Fitting a nanobody to a DUF3617 family protein

The target was a DUF3617 family protein from Bradyrhizobium: MPRTTWRSGGVALLGAVALSLSHTPPLSAMEILGQAGVLGEWELTGHLTESAPGAPRQFSGPLKMKHVGICTQDGPDERAGEIKLQITGADSQVTAELVLDGAPCTYSARKTRNYEGTLSCEGRAPVPLLVWLK

The starting binder was a nanobody of 122 residues: QWQLVESGGGLVQAGGSLRLSCTASGFTFSTSSMGWYRQTAGNEREWVAAIFRGGSTFYADSVKGRFTISRDNAKNTVYLQMNSLKPEDTAVYYCAANGKDLRRGGRRTTYWGQGTPVTVSS

Structure prediction before any mutation:
């Protein structure tokens, strides 16, 4: 049977591992919960990801909106959206741009027990929006 | 059955004050969000003020600084204190609530009162 030839050409490529490896730090995740409308009849949920490390804290991601009304079984989960939000003032303030069911909206809030502010959507009267960030 | 009964409306001169009350029955008041709306003839109802179950309050821009919403959970009552009234505040004021209907297995329901008219003369 053939002998396996040993290759002793052992130039171990001691890696040029000294390459300048820049590792991006991991992005933070955040959960958003909200109650929108004069009677809190819209419930918002979302799972957001930090947009970039080291910037002012900015998060973005999808939203789900559920109407809690008199004839709702499960609520048709009927409305989808997106949000880009920024937390400033040592977590005392939030600003956000949203798209809810295709309509662009803006939100600005100050924190008391939670974030409290007004949601302004194109073509509609402004409504209250309460937000919790976890 | 759910019931919302408003009171306190009436005629007042501009610059005056009124306090509206809305008493609720047939649902768990302390876990409900409550609000006030108003309607002038030929127009849709517009919201005026809201108070969420956690006590957070919100106001339409046209009344901010003049109107104050509050609630008394022990009396199942929400109030609207209206100060510095203007003729454009003339409307029928409606109380509204979103809460669980105990007779319907706790399904959430939005209820409206019958309305209380407010007239502000110049």
């Amino acid at each position: 049977m053939p002998r396996t030839t040993w290759r002793s050409g052992g130039v171990a490529l001691l890696g040029a591992v000294a390459l300048s490896l820049s590792h991006t730090p991991p992005l933070s995740a955040m959960e958003i919960l909200g109650q929108a409308g004069v009677l809190g009849e819209w419930e918002l949920t979302g799972h957001l990801t930090e947009s970039a490390p080291g910037a002012p804290r900015q998060f973005s991601g999808p939203l789900k909106m559920k109407h809690v009304g008199i004839c709702t079984q499960d609520g048709p989960d009927e409305r989808a959206g997106e949000i880009k939000l920024q937390i400033t003032g040592a977590d005392s303030q939030v600003t956000a741009e949203l798209v809810l069911d295709g309509a662009p909206c803006t939100y600005s809030a100050r924190k008391t027990r939670n974030y409290e502010g007004t949601l302004s959507c194109e073509g509609r009267a402004p409504v209250p929006l309460l937000v919790w960030l976890k | 059955q759910w019931q919302l009964v408003e009171s306190g409306g009436g005629l007042v001169q501009a610059g005056g004050s009124l306090r509206l009350s809305c008493t609720a029955s047939g649902f768990t008041f302390s876990t409900s969000s409550m609000g006030w709306y108003r309607q002038t003839a030929g127009n849709e109802r517009e919201w005026v003020a809201a108070i969420f179950r956690g006590g957070s309050t919100f106001y339409a821009d046209s009344v901010k600084g003049r109107f104050t919403i509050s609630r008394d959970n022990a009396k199942n009552t929400v109030y609207l204190q209206m100060n510095s009234l203007k003729p454009e505040d003339t409307a029928v004021y409606y109380c509204a609530a979103n809460g669980k209907d105990l007779r319907r297995g706790g399904r959430r329901t939005t209820y409206w009162g019958q309305g209380t008219p407010v007239t502000v003369s110049s």

The site on the target combined strands and loops. It offered nonpolar side chains at Val38 and Leu39, in a loop, and along the stretch from Pro126 to Leu130. Its polar residues included Gln35, Glu41, Arg113, Asn114 and Glu116. Both chains are numbered sequentially here, without an antibody scheme.

All structures and changes in binding below came from a prediction model, and none was measured at the bench. Each mutant was built on the best design so far, the incumbent, and compared with it. The first incumbent was the starting nanobody, which could not be placed on the target with confidence.

The first mutant paired F52L in the binder's CDR2 loop with N98I in CDR3, and computed binding went down. It had no reliable pose either, so contacts could not explain the loss. The starting design stayed.

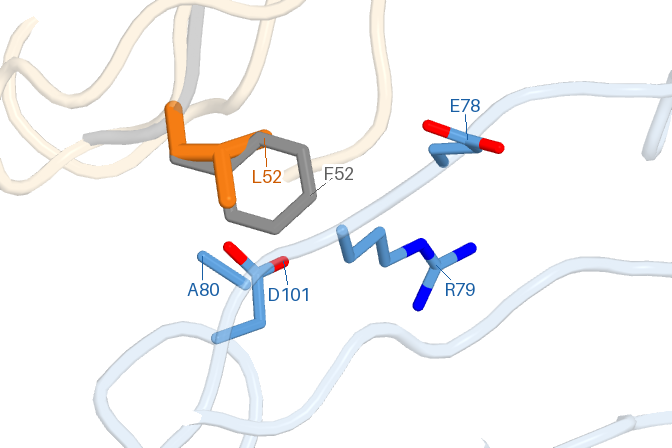
F52L near target Glu78, Arg79, Ala80 and Asp101, with the old binder laid onto the new pose, the old side chain in gray, the new one in orange and target residues in blue. Each close-up shows one of several predicted models, with close polar atoms joined by dashes; the description keeps to bonds found in a majority of the models.

With S56N/A96M, computed binding went up sharply, and a well-defined pose appeared. In CDR2, Asn56 hydrogen-bonded to the target's Asn114 and Glu116 and rested against Glu116 and Leu130. In CDR3, Met96 lay against target Leu39. An amide among polar groups and a greasy side chain beside a leucine both made chemical sense, though this mutant alone could not divide the credit. It became the incumbent.

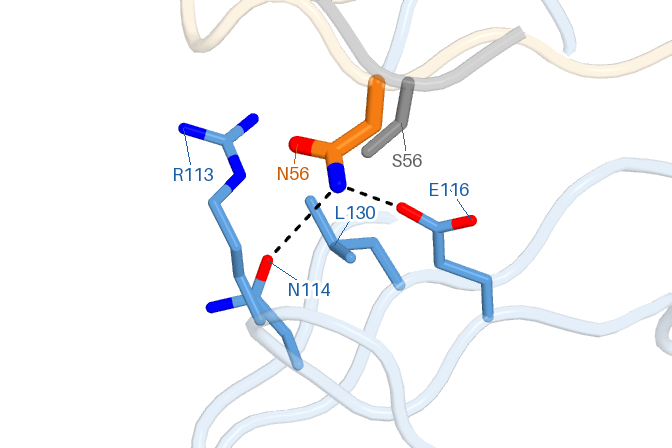
S56N beside target Arg113, Asn114, Glu116 and Leu130.

T110D, in CDR3, sent computed binding down. Thr110 had only grazed the target's Leu39 and Gly69, and Asp110 made no lasting contact. A charge may have been unwelcome near the leucine, but such faint contacts explained little. Thr110 was kept.

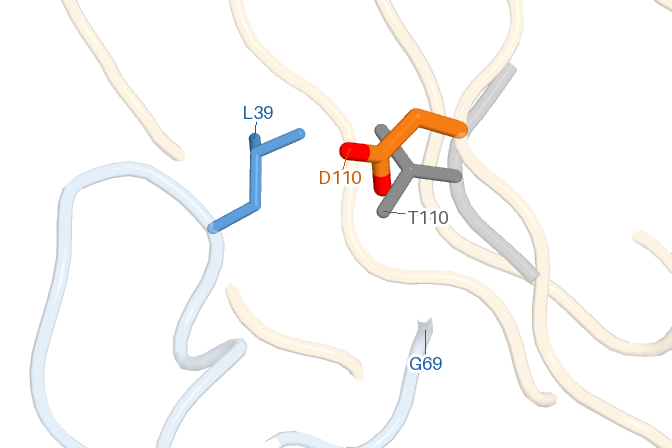
T110D with target Leu39 and Gly69.

Next, N56S restored the original serine, and computed binding fell steeply. The confident pose vanished, and with it the hydrogen bonds to target Asn114 and Glu116. Met96 was still present, so it was evidently unable to hold the interface without the asparagine. The incumbent retained Asn56.

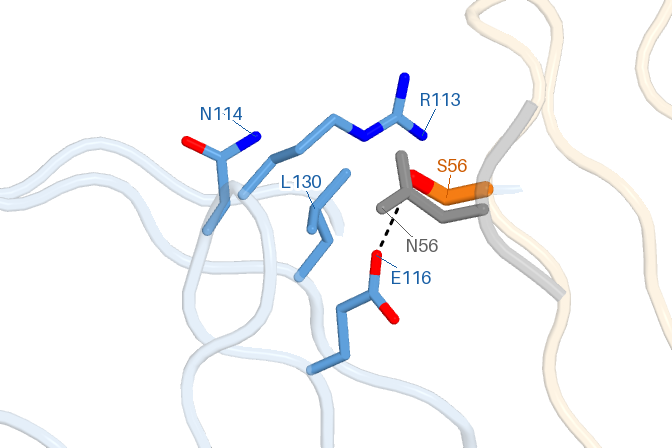
N56S among target Arg113, Asn114, Glu116 and Leu130.

The other reversion, M96A, brought computed binding up. Ala96 touched target Leu39 as Met96 had, suggesting that a methyl group was enough and that the long, flexible methionine added some cost. This mutant took over as incumbent. It differed from the start only by S56N, which assigned the earlier gain to the asparagine.

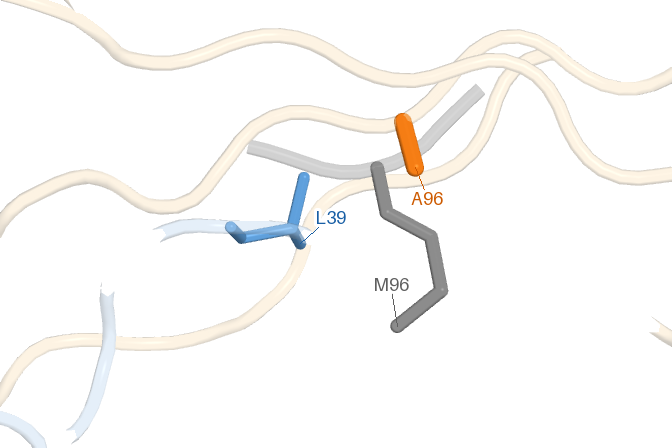
M96A next to target Leu39.

Computed binding went down with A50W/N98Y. In the incumbent, Ala50 of CDR2 sat against target Val38, and Asn98 against Leu39. The mutant adopted a different pose, in which Trp50 met the target's Val99 and Pro104 and hydrogen-bonded to the backbone of Gly102, while Tyr98 lay on Glu122. One or both rings may have been too large for the original arrangement, and the pair was dropped.

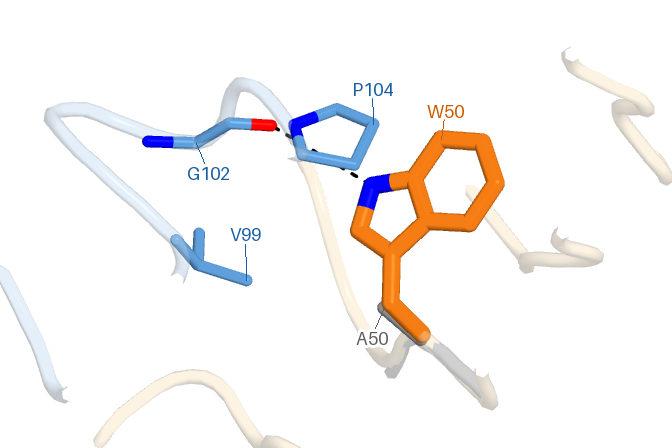
A50W with target Val99, Gly102 and Pro104, the old binder laid onto the new pose.

G55A/N56V changed neighboring CDR2 residues and drove computed binding far down, leaving no dependable pose. Gly55 had made no consistent contact, whereas Asn56 had hydrogen-bonded to target Glu116 and leaned on Leu130. A valine side chain cannot form that bond, which offered a likely explanation, although losing glycine's flexibility could also have mattered. Neither mutation was kept.

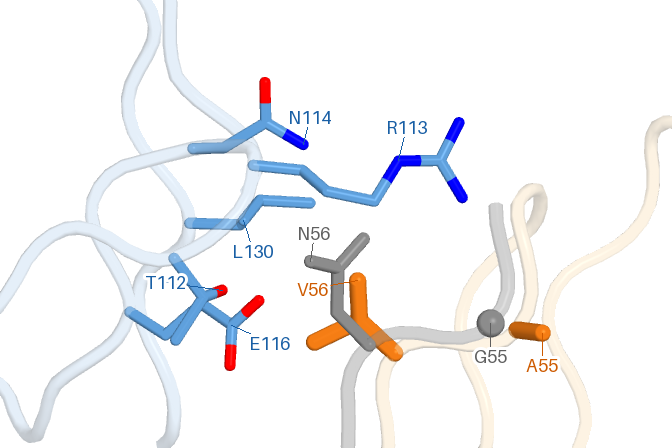
G55A/N56V near target Thr112, Arg113, Asn114, Glu116 and Leu130.

When A50Y was tried alone, computed binding dropped sharply. The alanine's contact with target Val38 gave way to a complex that could not be modelled with confidence. As with tryptophan, the simplest inference was that the incumbent's pose left too little room for a ring here. Ala50 stayed.

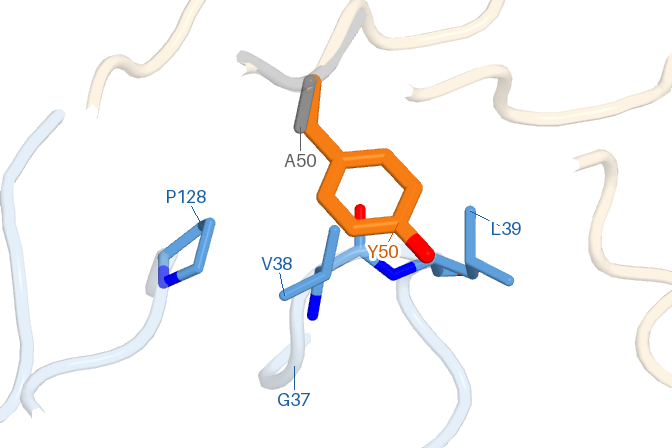
A50Y laid onto the earlier design's pose, with target Gly37, Val38, Leu39 and Pro128.

For A50D/N56P, computed binding again went far down, and the binder's placement became uncertain. Aspartate brought a charge to the position that had touched the target's nonpolar Val38. Proline removed the amide that had bonded to target Glu116, and it also restricts the backbone. Either could have been enough, and both were discarded.

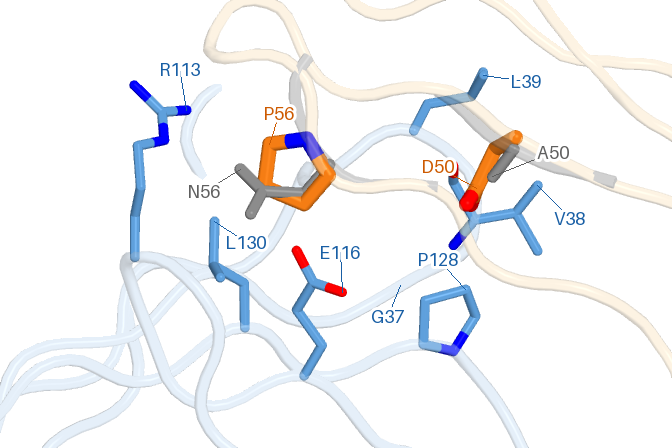
A50D/N56P laid onto the earlier design's pose, with target residues including Val38, Leu39, Glu116 and Leu130.

G54P, in CDR2, lowered computed binding. Gly54 had just brushed target Arg113, while Pro54 made a backbone hydrogen bond to it, so the contacts did not account for the decline. The rigid ring may have strained a loop that glycine accommodated easily. The incumbent was unchanged.

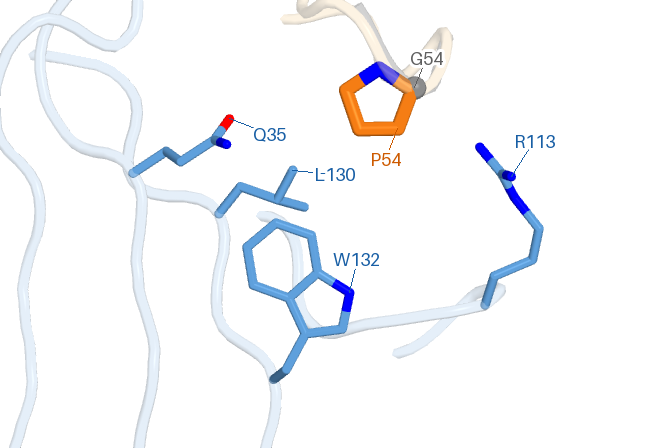
G54P with target Gln35, Arg113, Leu130 and Trp132.

The pair F52Y/G54D took computed binding down a long way, and no trustworthy pose remained. Phe52 had nestled among the target's Gln35, Gly40, Pro128 and Leu130, where tyrosine's added hydroxyl might have lacked room or a partner. Aspartate at 54 might seem a match for nearby target Arg113, but it also replaced a flexible glycine. The effects could not be separated, and neither mutation went forward.

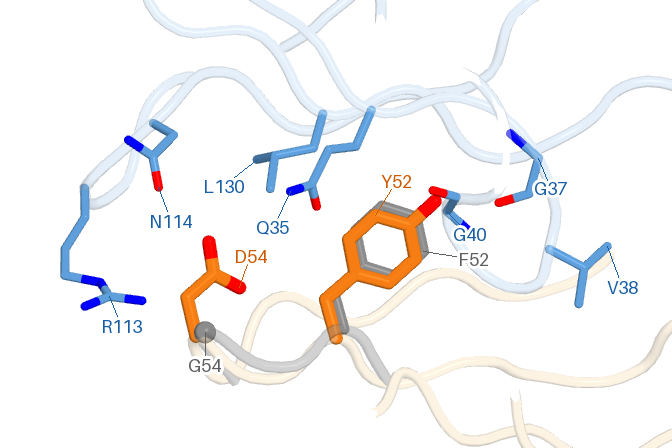
F52Y/G54D laid onto the earlier design's pose, with target residues including Gln35, Gly40, Arg113 and Leu130.

Computed binding went up with R53K/N98L. In CDR2, Lys53 only skimmed target Gln35, just as Arg53 had. In CDR3, Leu98 kept the asparagine's contact with target Leu39 and also reached Glu41. Setting one leucine against another was a plausible source of the gain, but neither mutation was tested alone. Both entered the incumbent.

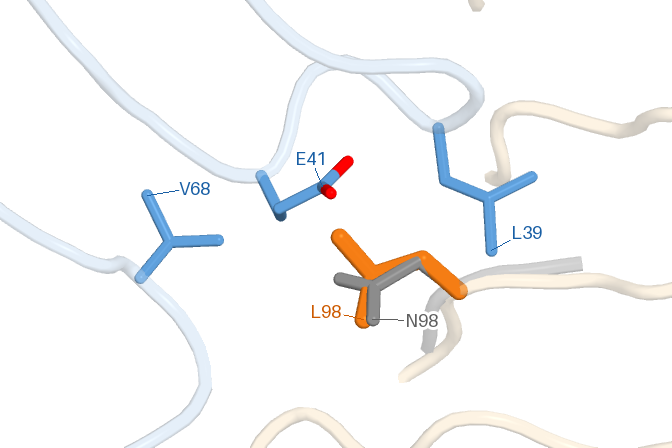
N98L beside target Leu39, Glu41 and Val68.

A50G/F52E brought a steep fall in computed binding and the loss of a confident pose. Glycine removed the methyl group that had met target Val38, and glutamate put a charge where the phenyl ring had lain against target Pro128 and Leu130. Both probably gave up useful nonpolar contact, in unknown shares. The mutant was set aside.

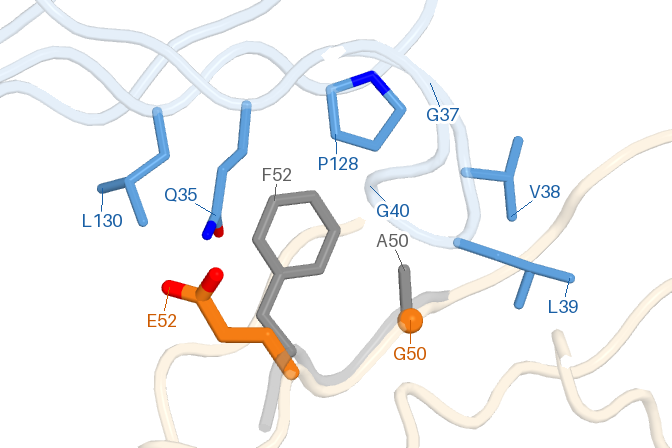
A50G/F52E laid onto the earlier design's pose, with target residues including Gln35, Val38, Pro128 and Leu130.

With F52H alone, computed binding went far down. His52 hydrogen-bonded to the backbone of target Val38 and touched Leu39, in place of phenylalanine's contacts with Gln35, Gly40, Pro128 and Leu130. The disturbance spread along CDR2: Gly54 lost the backbone hydrogen bond it had by then formed with target Arg113, and Asn56 lost its bond to Asn114 and its packing against Glu116. The larger, nonpolar phenyl ring therefore seemed to help seat the whole loop, and it was retained.

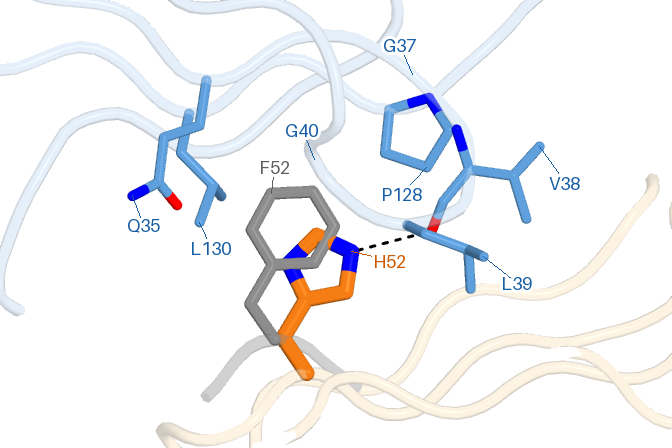
F52H among target Gln35, Gly37, Val38, Leu39, Gly40, Pro128 and Leu130.

N56S was then tried in the background containing Lys53 and Leu98, and computed binding went down sharply. Ser56 still hydrogen-bonded to target Glu116, but it lost the bond to Asn114 and the close fit against Glu116 and Leu130. Nearby, the binder's Phe58 traded contact with target Leu129 for Gly117. Serine was apparently too short to span this patch as asparagine did, and Asn56 stayed.

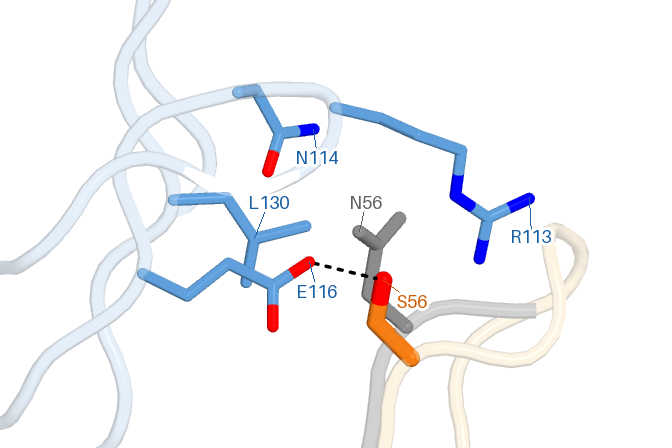
N56S with target Arg113, Asn114, Glu116 and Leu130.

The best design overall was thus the incumbent carrying R53K/S56N/N98L, with a confidently predicted interface and computed binding far above that of the start.

Its sequence was: QWQLVESGGGLVQAGGSLRLSCTASGFTFSTSSMGWYRQTAGNEREWVAAIFKGGNTFYADSVKGRFTISRDNAKNTVYLQMNSLKPEDTAVYYCAALGKDLRRGGRRTTYWGQGTPVTVSS

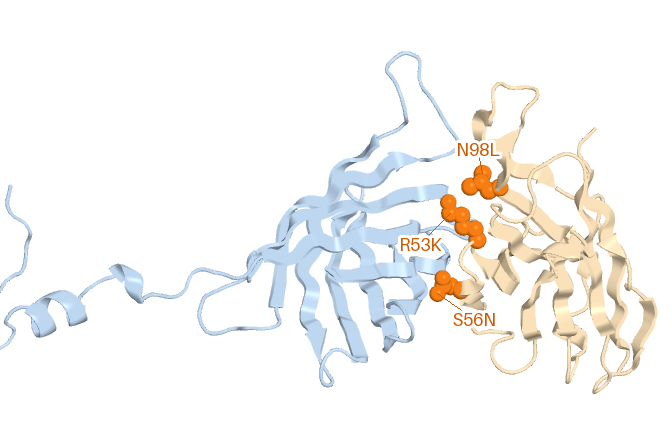
The whole final complex, with the target in pale blue, the binder in pale orange and the side chains that differ from the start as orange spheres.

Against this target, the predictions favored an interface centered on CDR2. The clearest preferences were asparagine at binder position 56, whose amide bridged target Asn114 and Glu116, and phenylalanine at 52, whose nonpolar ring lay against Pro128 and Leu130. They also favored a small alanine at 50 facing target Val38, a flexible glycine at 54 beside Arg113, and alanine over methionine at 96. Leucine at 98, against target Leu39 and Glu41, was favored together with lysine at 53. Other binder residues completed the modelled interface but were never varied: Ser33 and Tyr37 met the target's Val38 and Leu39 loop, Trp47 and Phe58 covered the stretch from Pro126 to Leu130, and Arg108 touched Val68.

The predictions disfavored a bulky ring at binder position 50, histidine at 52, proline at 54, a shorter serine at 56 and aspartate at 110. Negative charges at 50, 52 and 54 also fared badly, though only tested alongside other mutations. A new hydrogen bond was not enough to raise computed binding, which was highest when nonpolar side chains of suitable size covered the target's greasy surface and an amide reached the polar patch beside it.